# Stepwise substitutions in a minibinder against an FkbM methyltransferase domain protein

The target was a methyltransferase FkbM domain-containing protein from Hyphomicrobiales: MVAVDPLLGTPSPIVLSFGLGDDISFDQEISKVFGAKVFGFDPTPASLNWIAAQELPPTVRIYPFGISNFDGEQTFAVSEDDTRSNFSTKMVTGKSIICNVRRYSTILDMLGLATIDVLKLDVEGAEHDVLPEVLGSDVLPRQILVEFHHWWHRTPVEQTYRTVEAIKGQGYTLFHVSPAGHELSFLLTR

The starting design was a 63-residue minibinder: MDRDRGRIYEAVVILPDATDDDDEPTFTVYTLRTTDPAELRRLVELTVEGARSALELARARRR

Predicted starting complex, target first:
């Protein structure tokens, strides 16, 4: 969820959207409604193949790497793409793939970006590794939209709480929580 | 397989939406779930904070 008024005052909002998966409806809608220039990122071939079959507005560009706290390659777990049958999950292996990642500052430099209106993170637990660099950057996003994965046993609730406090400590106001409590939206109000 | 059996703890919170129409309020039902009961209070606090902030921002826009 984005705050509308700051976007209405910005003629071509800049959006970075990480972790596209098989759902680009946010990226399409923000482009359509606000004329936003959207930079979408997903490191996985499965997501990129799905995205390649979609019709994209000319203001949406897709990049084949993820965000992390370093530049390089990272191993990602792979599930076989069969979502219709639990019996087919017996065929899912613990296979992994190596994908490219870049840190926030590298992405800004590569794209020549000096302002970010919206940063959207849906990156399966990497949000806690990524956000410290974002919050320490000279380029603070006007809005931060993050999906936390603290309901997984691997990601402690205390870590989510500390990250939320760090965001608020930088001058952001939490203005939206999704009905399930996992998606939080912040607006820079300082 | 048992998920190392923690119970699922749930809080249901009903809060008014930040709408432009004060005469016709709408509400959102939040169903907050966790395996850590200490977290549940914190999730409720964050949810209430977010709803309050959204309302304040909407009212500032109308001024």
């Amino acid at each position: 969820m984005v705050a509308v008024d700051p976007l209405l005052g910005t003629p071509s909002p800049i959006v970075l959207s990480f972790g596209l998966g098989d759902d680009i409806s946010f990226d399409q809608e923000i482009s359509k409604v606000f004329g936003a220039k959207v930079f979408g990122f997903d490191p996985t071939p499965a997501s990129l193949n799905w995205i390649a079959a979609q019709e994209l507005p000319p203001t949406v560009r897709i990049y084949p790497f993820g965000i992390s706290n370093f530049d390089g390659e990272q191993t990602f777990a792979v599930s076989e793409d069969d979502t219709r049958s639990n019996f087919s999950t017996k065929m899912v292996t613990g296979k992994s793939i190596i994908c490219n990642v870049r840190r926030y500052s590298t992405i800004l430099d590569m794209l020549g970006l000096a302002t970010i209106d919206v940063l959207k993170l849906d990156v399966e637990g990497a949000e806690h590794d990524v956000l410290p660099e974002v919050l320490g950057s000279d380029v603070l996003p006007r809005q931060i939209l993050v999906e936390f994965h603290h309901w997984w046993h691997r990601t402690p609730v205390e870590q989510t709480y500390r990250t939320v406090e760090a965001i608020k400590g930088q001058g952001y106001t939490l203005f939206h929580v999704s009905p399930a409590g996992h998606e939080l939206s912040f607006l820079l109000t300082r | 397989m048992d998920r190392d059996r923690g119970r699922i703890y749930e809080a249901v919170v009903i809060l008014p939406d930040a709408t432009d129409d004060d005469d016709e309020p709408t509400f959102t039902v939040y169903t907050l779930r966790t395996t850590d009961p200490a977290e549940l209070r914190r999730l409720v606090e964050l949810t209430v904070e977010g709803a309050r902030s959204a309302l304040e921002l909407a009212r500032a826009r109308r001024r």

The site combined a target strand (T173 to V177), a helical face (V157, E158, Y161, V164 and K168), and loops around H150 and P179. In the starting model, the binder's helix ran from E39, beside target H150 and V157, to R61, beside target D5. The binder's second strand met the P179 loop through Y30 and T31.

All structures and rankings here came from prediction, and none from measurement. Each step was made on the current lead, meaning the best design up to that point, and compared with it.

## Step 1: D36->N and S53->F

Binder D36, in a loop, grazed target V157. S53, in the helix, hydrogen bonded to the backbone of target L174 and rested against F175.

The pair ranked lower and was dropped. The variant could not be placed reliably on the target. Phenylalanine cannot make serine's hydrogen bond, which may have mattered, but this step did not separate the substitutions.

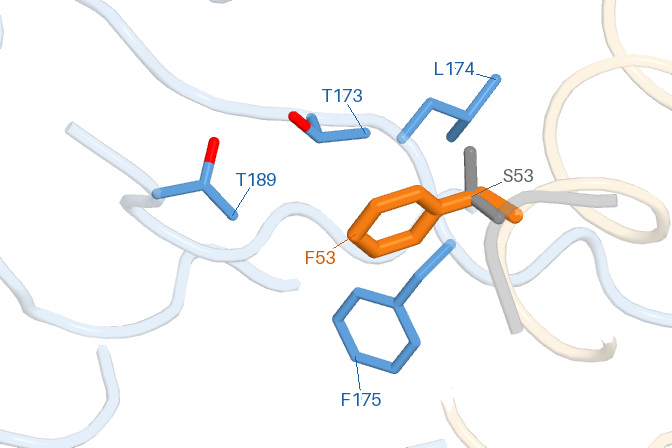
S53->F is shown near target T173, L174, F175 and T189, with the old side chain gray, the new one orange and target residues blue. These views use one predicted model apiece and draw its polar contacts as dashes; the text goes by what most predictions agree on, which may be fewer bonds.

## Step 2: G50->A

G50 sat in the binder's helix, in only faint contact with target L174, F175 and H176.

Alanine was predicted to boost binding, and this variant became the current lead. A50 packed against those same residues, suggesting that its methyl group filled a small gap. Alanine also generally favors a helix more than glycine does. Elsewhere, binder R33 and L43 gained contact with target W152 and W151 respectively, while binder E49 and S53 lost some packing.

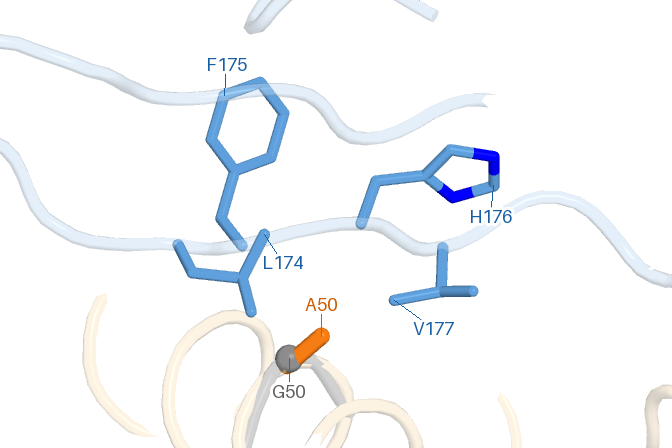
G50->A is shown with target L174, F175, H176 and V177.

## Step 3: I8->V and R33->E

Binder I8 lay in a loop with no consistent target contact, while R33, on the second strand, leaned on target W152.

This variant ranked lower, so neither substitution was kept. Neither V8 nor E33 held a contact with the target. Arginine often lies well against a tryptophan ring, so losing that pairing is a plausible cause, though an effect of V8 on the binder's fold could not be excluded.

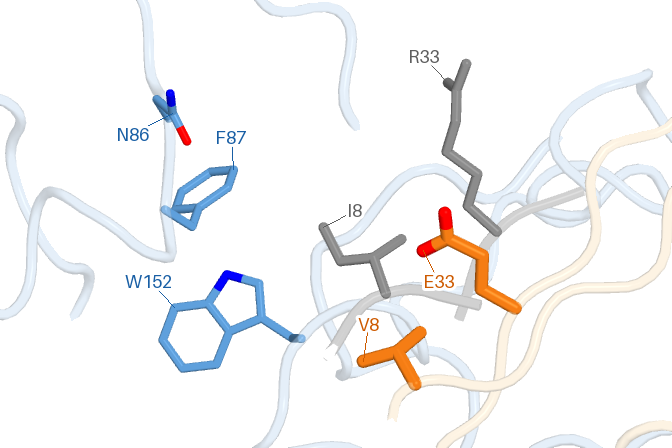
R33->E and I8->V are shown with target N86, F87 and W152.

## Step 4: E39->G

E39, early in the binder's helix, packed against target V157 in the current lead.

Removing the side chain gave a design that ranked higher, and G39 was carried forward. Glycine only brushed V157, but binder L43 now reached that residue, L46 met target V164, and E49 settled against target K168. Binder R33 lost its contact with target W152. A smaller residue at position 39 probably let the helix seat better along the target's helical face.

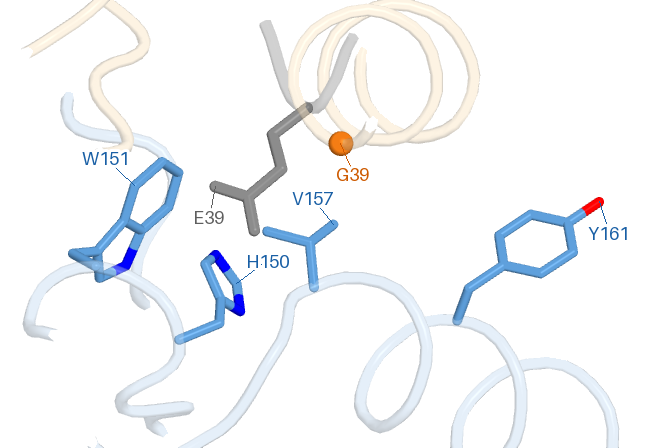
E39->G is shown with target H150, W151, V157 and Y161.

## Step 5: D36->E and L57->V

Binder D36 lay at the edge of target V157, and L57, late in the helix, packed against target F175 and L187.

Together the substitutions were predicted to diminish binding and were discarded. E36 skimmed target P156 and V157, while V57 made no lasting contact. Target W151 also lost binder L43 as a partner and gained I8. Valine was probably too short for the hydrophobic patch that leucine had covered, although E36 may have shared the blame.

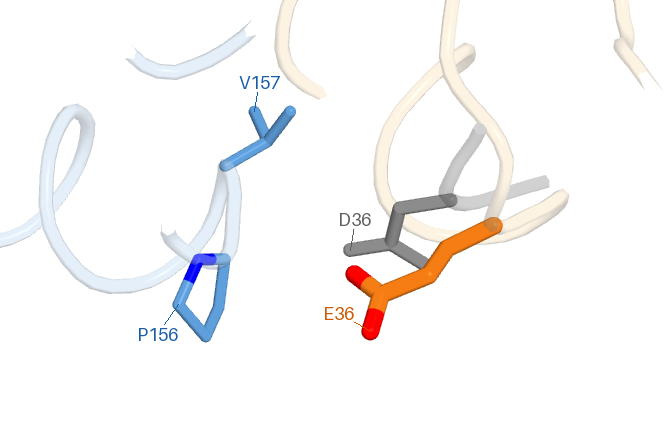
D36->E is shown beside target P156 and V157.

## Step 6: D36->L

Here binder D36, the loop residue in light contact with target V157, was changed alone.

Leucine ranked lower, and aspartate stayed. L36 still only grazed V157, while packing was lost between binder L43 and target V157 and between binder E49 and target K168. The added hydrophobic surface thus found no real partner. Aspartate just ahead of a helix often stabilizes its first turn, which may have been its role here.

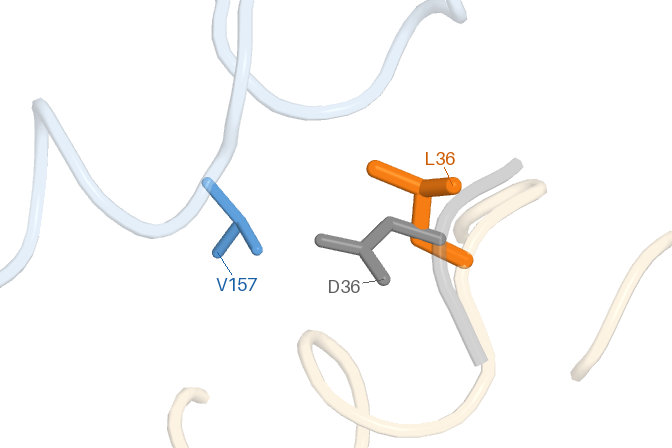
D36->L is shown beside target V157.

## Step 7: S53->F

This substitution from step 1 was now made alone. The hydroxyl of binder S53 had been hydrogen bonded to the backbone of target L174.

The variant ranked far lower and was set aside. F53 lay against target T173 and F175, but the hydrogen bond was gone, and binder E49 and L57 no longer packed against target K168 and F175 respectively. The exposed backbone of this strand appeared to suit a small polar partner, and the ring probably disturbed the fit on either side.

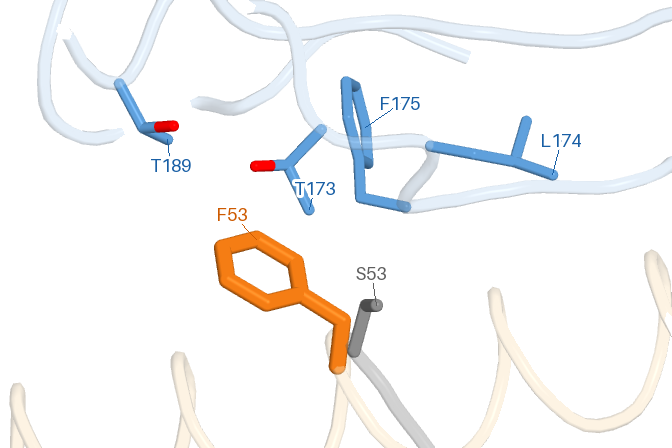
S53->F is shown with target T173, L174, F175 and T189.

## Step 8: T34->N and T35->D

Binder T34, at the end of the second strand, lightly touched target W151 and V157. T35, in the following loop, packed against target H153.

The double substitution ranked higher and became the current lead. N34 made glancing contacts with target H150, W151 and V157, D35 had no persistent partner, and binder L43 lost its packing against W151. These contacts did not explain the gain, and neither substitution could be credited alone.

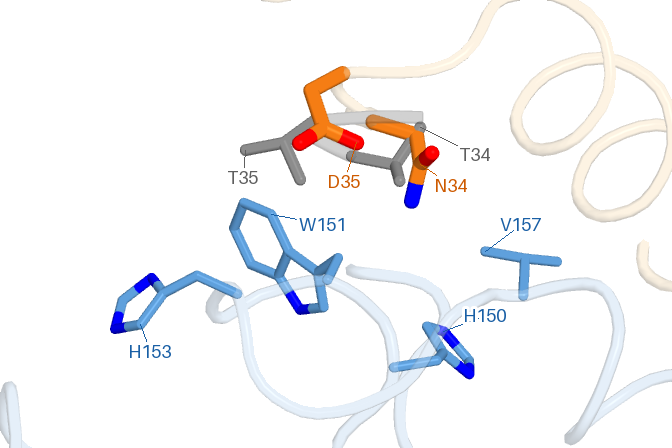
T34->N and T35->D are shown with target H150, W151, H153 and V157.

## Step 9: Y30->E

Y30, on the binder's second strand, lay against target S178 and P179.

Glutamate was predicted to diminish binding sharply, so tyrosine was retained. E30 still touched P179, but the binder shifted, and the backbone hydrogen bond between its T31 and P179 disappeared. Binder L43 and E49 lost packing too, and new contacts from N34, L46 and L57 did not compensate. Aromatic rings stack well on proline, so tyrosine likely held the strand in place in a way that a flexible, charged side chain could not.

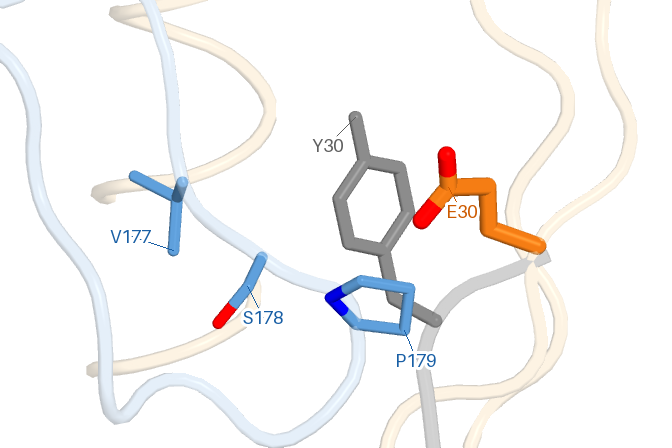
Y30->E is shown with target V177, S178 and P179.

## Step 10: E49->I

E49, midway along the binder's helix, packed against target K168 and formed a salt bridge with it.

The ranking was essentially unchanged, and the current lead kept E49. I49 made only slight contact with target K168 and L174, while binder E45 gained a hydrogen bond and packing with target Y161. Either the salt bridge contributed little, or the new contacts offset its loss.

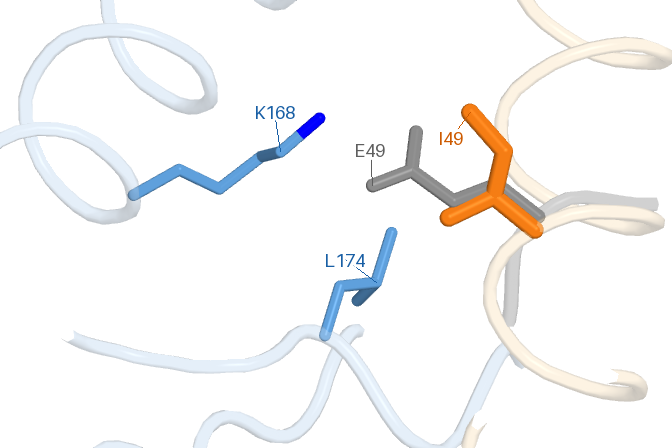
E49->I is shown with target K168 and L174.

## Step 11: L43->R

Binder L43, in the helix, was tucked against target H150 and V157.

With arginine the design ranked far lower, and it was not kept. R43 packed against target W151 and hydrogen bonded to H182 and the backbone of A180 and G181. Binder I8, N34 and D35 also gained contacts, but R42 lost its salt bridge to target E158, and E49 its packing against target K168. The new hydrogen bonds probably could not repay the cost of partly burying a charge and giving up leucine's hydrophobic fit.

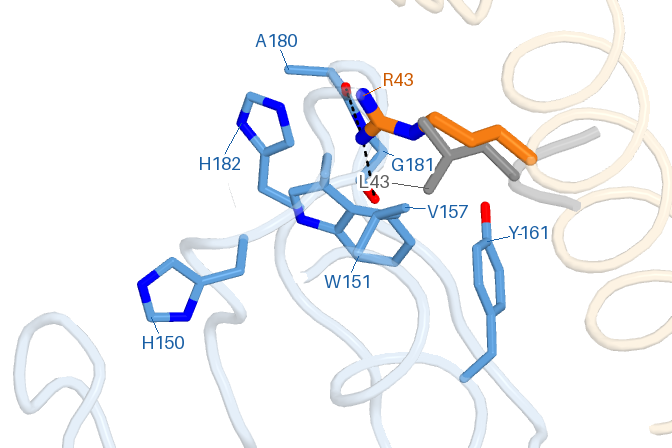
L43->R is shown with target H150, W151, V157, Y161, A180, G181 and H182.

## Step 12: G39->M

Binder G39, in place since step 4, had minimal contact with target V157.

Methionine was predicted to diminish binding, and glycine remained. M39 packed against target W151 and V157, but binder L43 came off V157 and E49 lost its packing against target K168. Both contacts had appeared when glutamate was removed, which suggested that a long side chain here, charged or not, obstructed the seating of the helix.

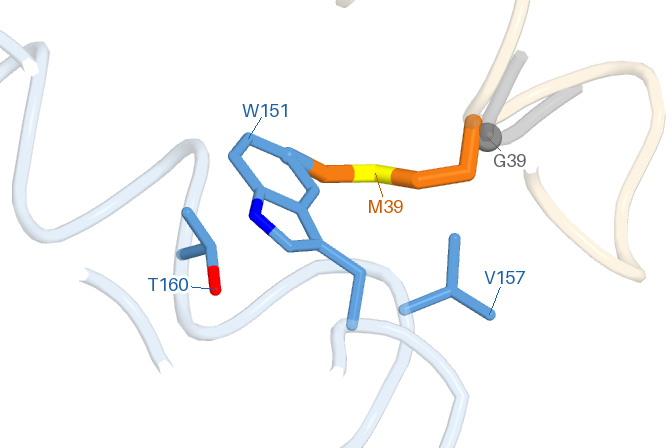
G39->M is shown with target W151, V157 and T160.

## Step 13: R61->N

R61, near the end of the binder's helix, lay against target D5 and made a salt bridge to it.

Asparagine ranked about level with arginine and was not adopted. N61 kept the packing and formed a hydrogen bond with D5. A neutral polar contact seemed to be enough at this edge of the interface.

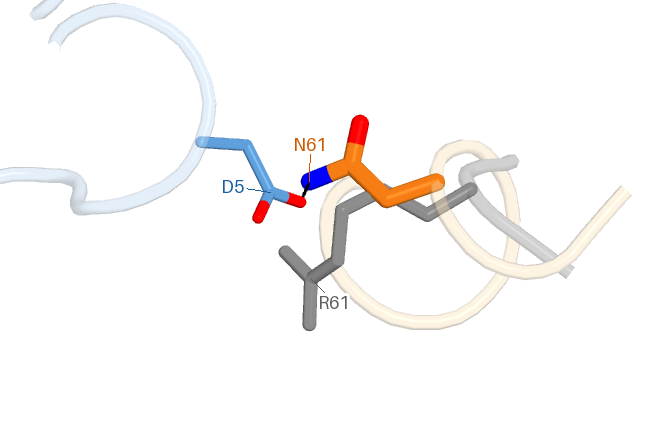
R61->N is shown beside target D5.

## Step 14: R42->D and A50->L

In the binder's helix, R42 formed a salt bridge with target E158 and packed against Y161. A50 fitted against target L174, F175, H176 and V177.

This combination ranked far lower and was dropped. No dependable binding arrangement emerged, so there were no new contacts to read. Aspartate could have repelled E158, and leucine could have crowded the strand, but their effects were not separable here.

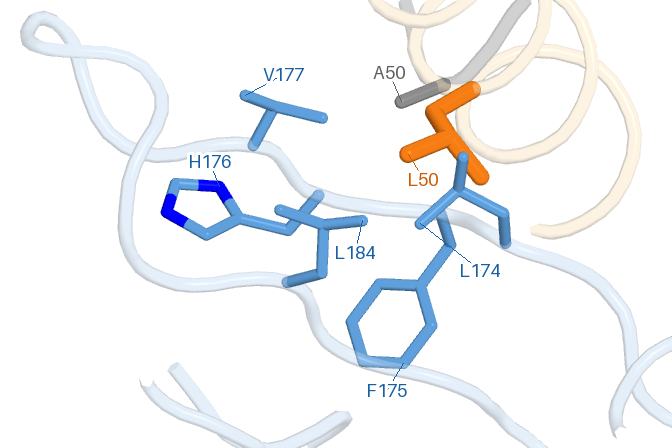
A50->L is shown with target L174 to V177 and L184, with the variant laid onto the earlier design's pose.

## Step 15: A50->I

Binder A50, nestled against target L174 to V177, was next changed by itself.

Isoleucine was predicted to diminish binding greatly, and alanine stayed. Again the binder could not be positioned with confidence. The space between helix and strand was probably too shallow for a large branched side chain, which would also fit the leucine variant in step 14.

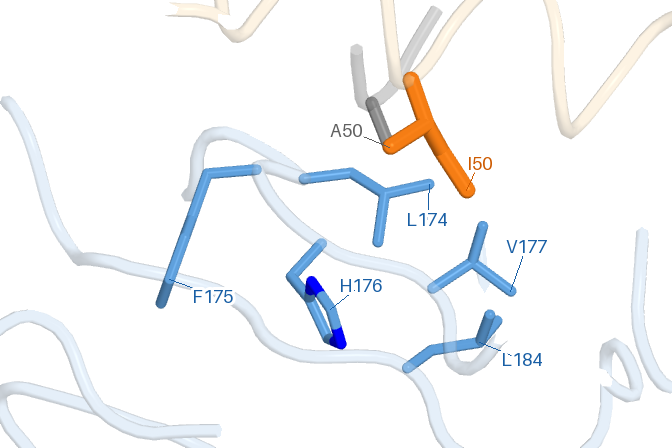
A50->I is shown with target L174 to V177 and L184.

## Step 16: A50->G

This substitution restored the starting residue, removing the binder methyl group that contacted target L174 to V177.

The result was a near tie, and the current lead kept A50. G50 only brushed target L174, F175 and H176. The advantage of alanine in step 2 therefore seemed to depend on context, perhaps because the intervening substitutions had made that packing less important. The more consistent preference at this position was for small size.

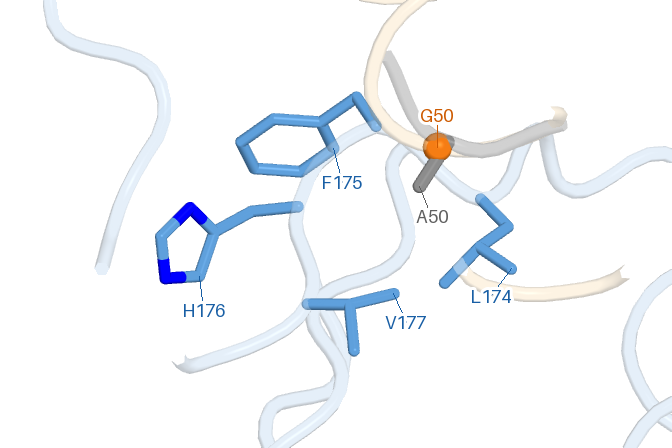
A50->G is shown with target L174, F175, H176 and V177.

## Step 17: E49->D

Binder E49, which had both packing and a salt bridge with target K168, was shortened without a change of charge.

Predicted binding stayed about the same, and the substitution was not carried forward. D49 kept the salt bridge without the packing, and binder S53 lost its hydrogen bond to target L174. As in step 10, position 49 looked tolerant. The result also suggested that bulk, more than the missing hydrogen bond, had been the trouble with F53.

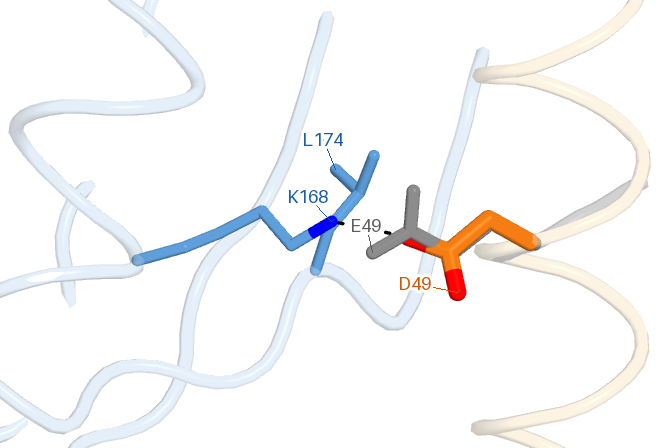
E49->D is shown with target K168 and L174.

## The final design: T34->N, T35->D, E39->G and G50->A

The best design overall was the one from step 8: MDRDRGRIYEAVVILPDATDDDDEPTFTVYTLRNDDPAGLRRLVELTVEAARSALELARARRR

It ranked far higher than the starting design, and its interface was predicted with confidence.

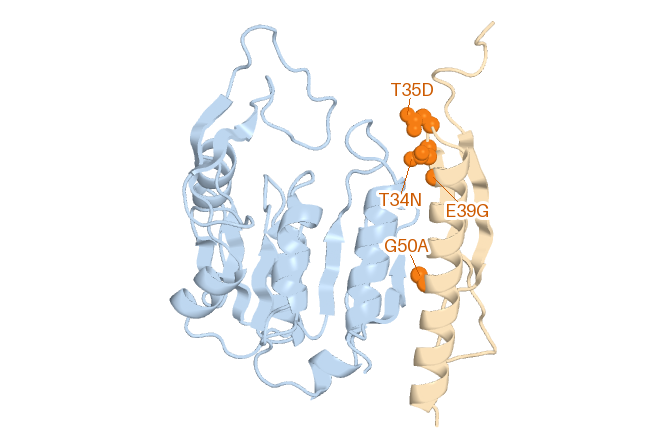
The whole final complex is shown with the target pale blue, the binder pale orange and the side chains that differ from the start as orange spheres.

## What this target wants from a binder

The predictions favored a helix seated closely against the target, with a strand braced on the P179 loop. On that strand, they favored aromatic Y30 against target S178 and P179, next to the backbone hydrogen bond from binder T31. Along the helix, the hydrophobic contacts came from L43 against target H150 and V157, L46 against target Y161, V164 and L174, and L57 against target F175. The evidence was firmest for L43, since L46 was never varied and L57 changed only in a pair.

Between these contacts, the models preferred small binder residues: glycine at 39, alanine or (in the later background) glycine at 50, and serine at 53, facing the backbone of target L174. Ahead of the helix, they favored N34 and D35 as a pair, along with D36.

Binder R42, E49 and R61 formed salt bridges with target E158, K168 and D5 respectively. Positions 49 and 61 tolerated uncharged replacements, while R42 was never tested alone. The predictions argued most strongly against bulk at 50 or 53 and against a charged residue in place of Y30 or L43, and less strongly against a long side chain at 39 or leucine at 36.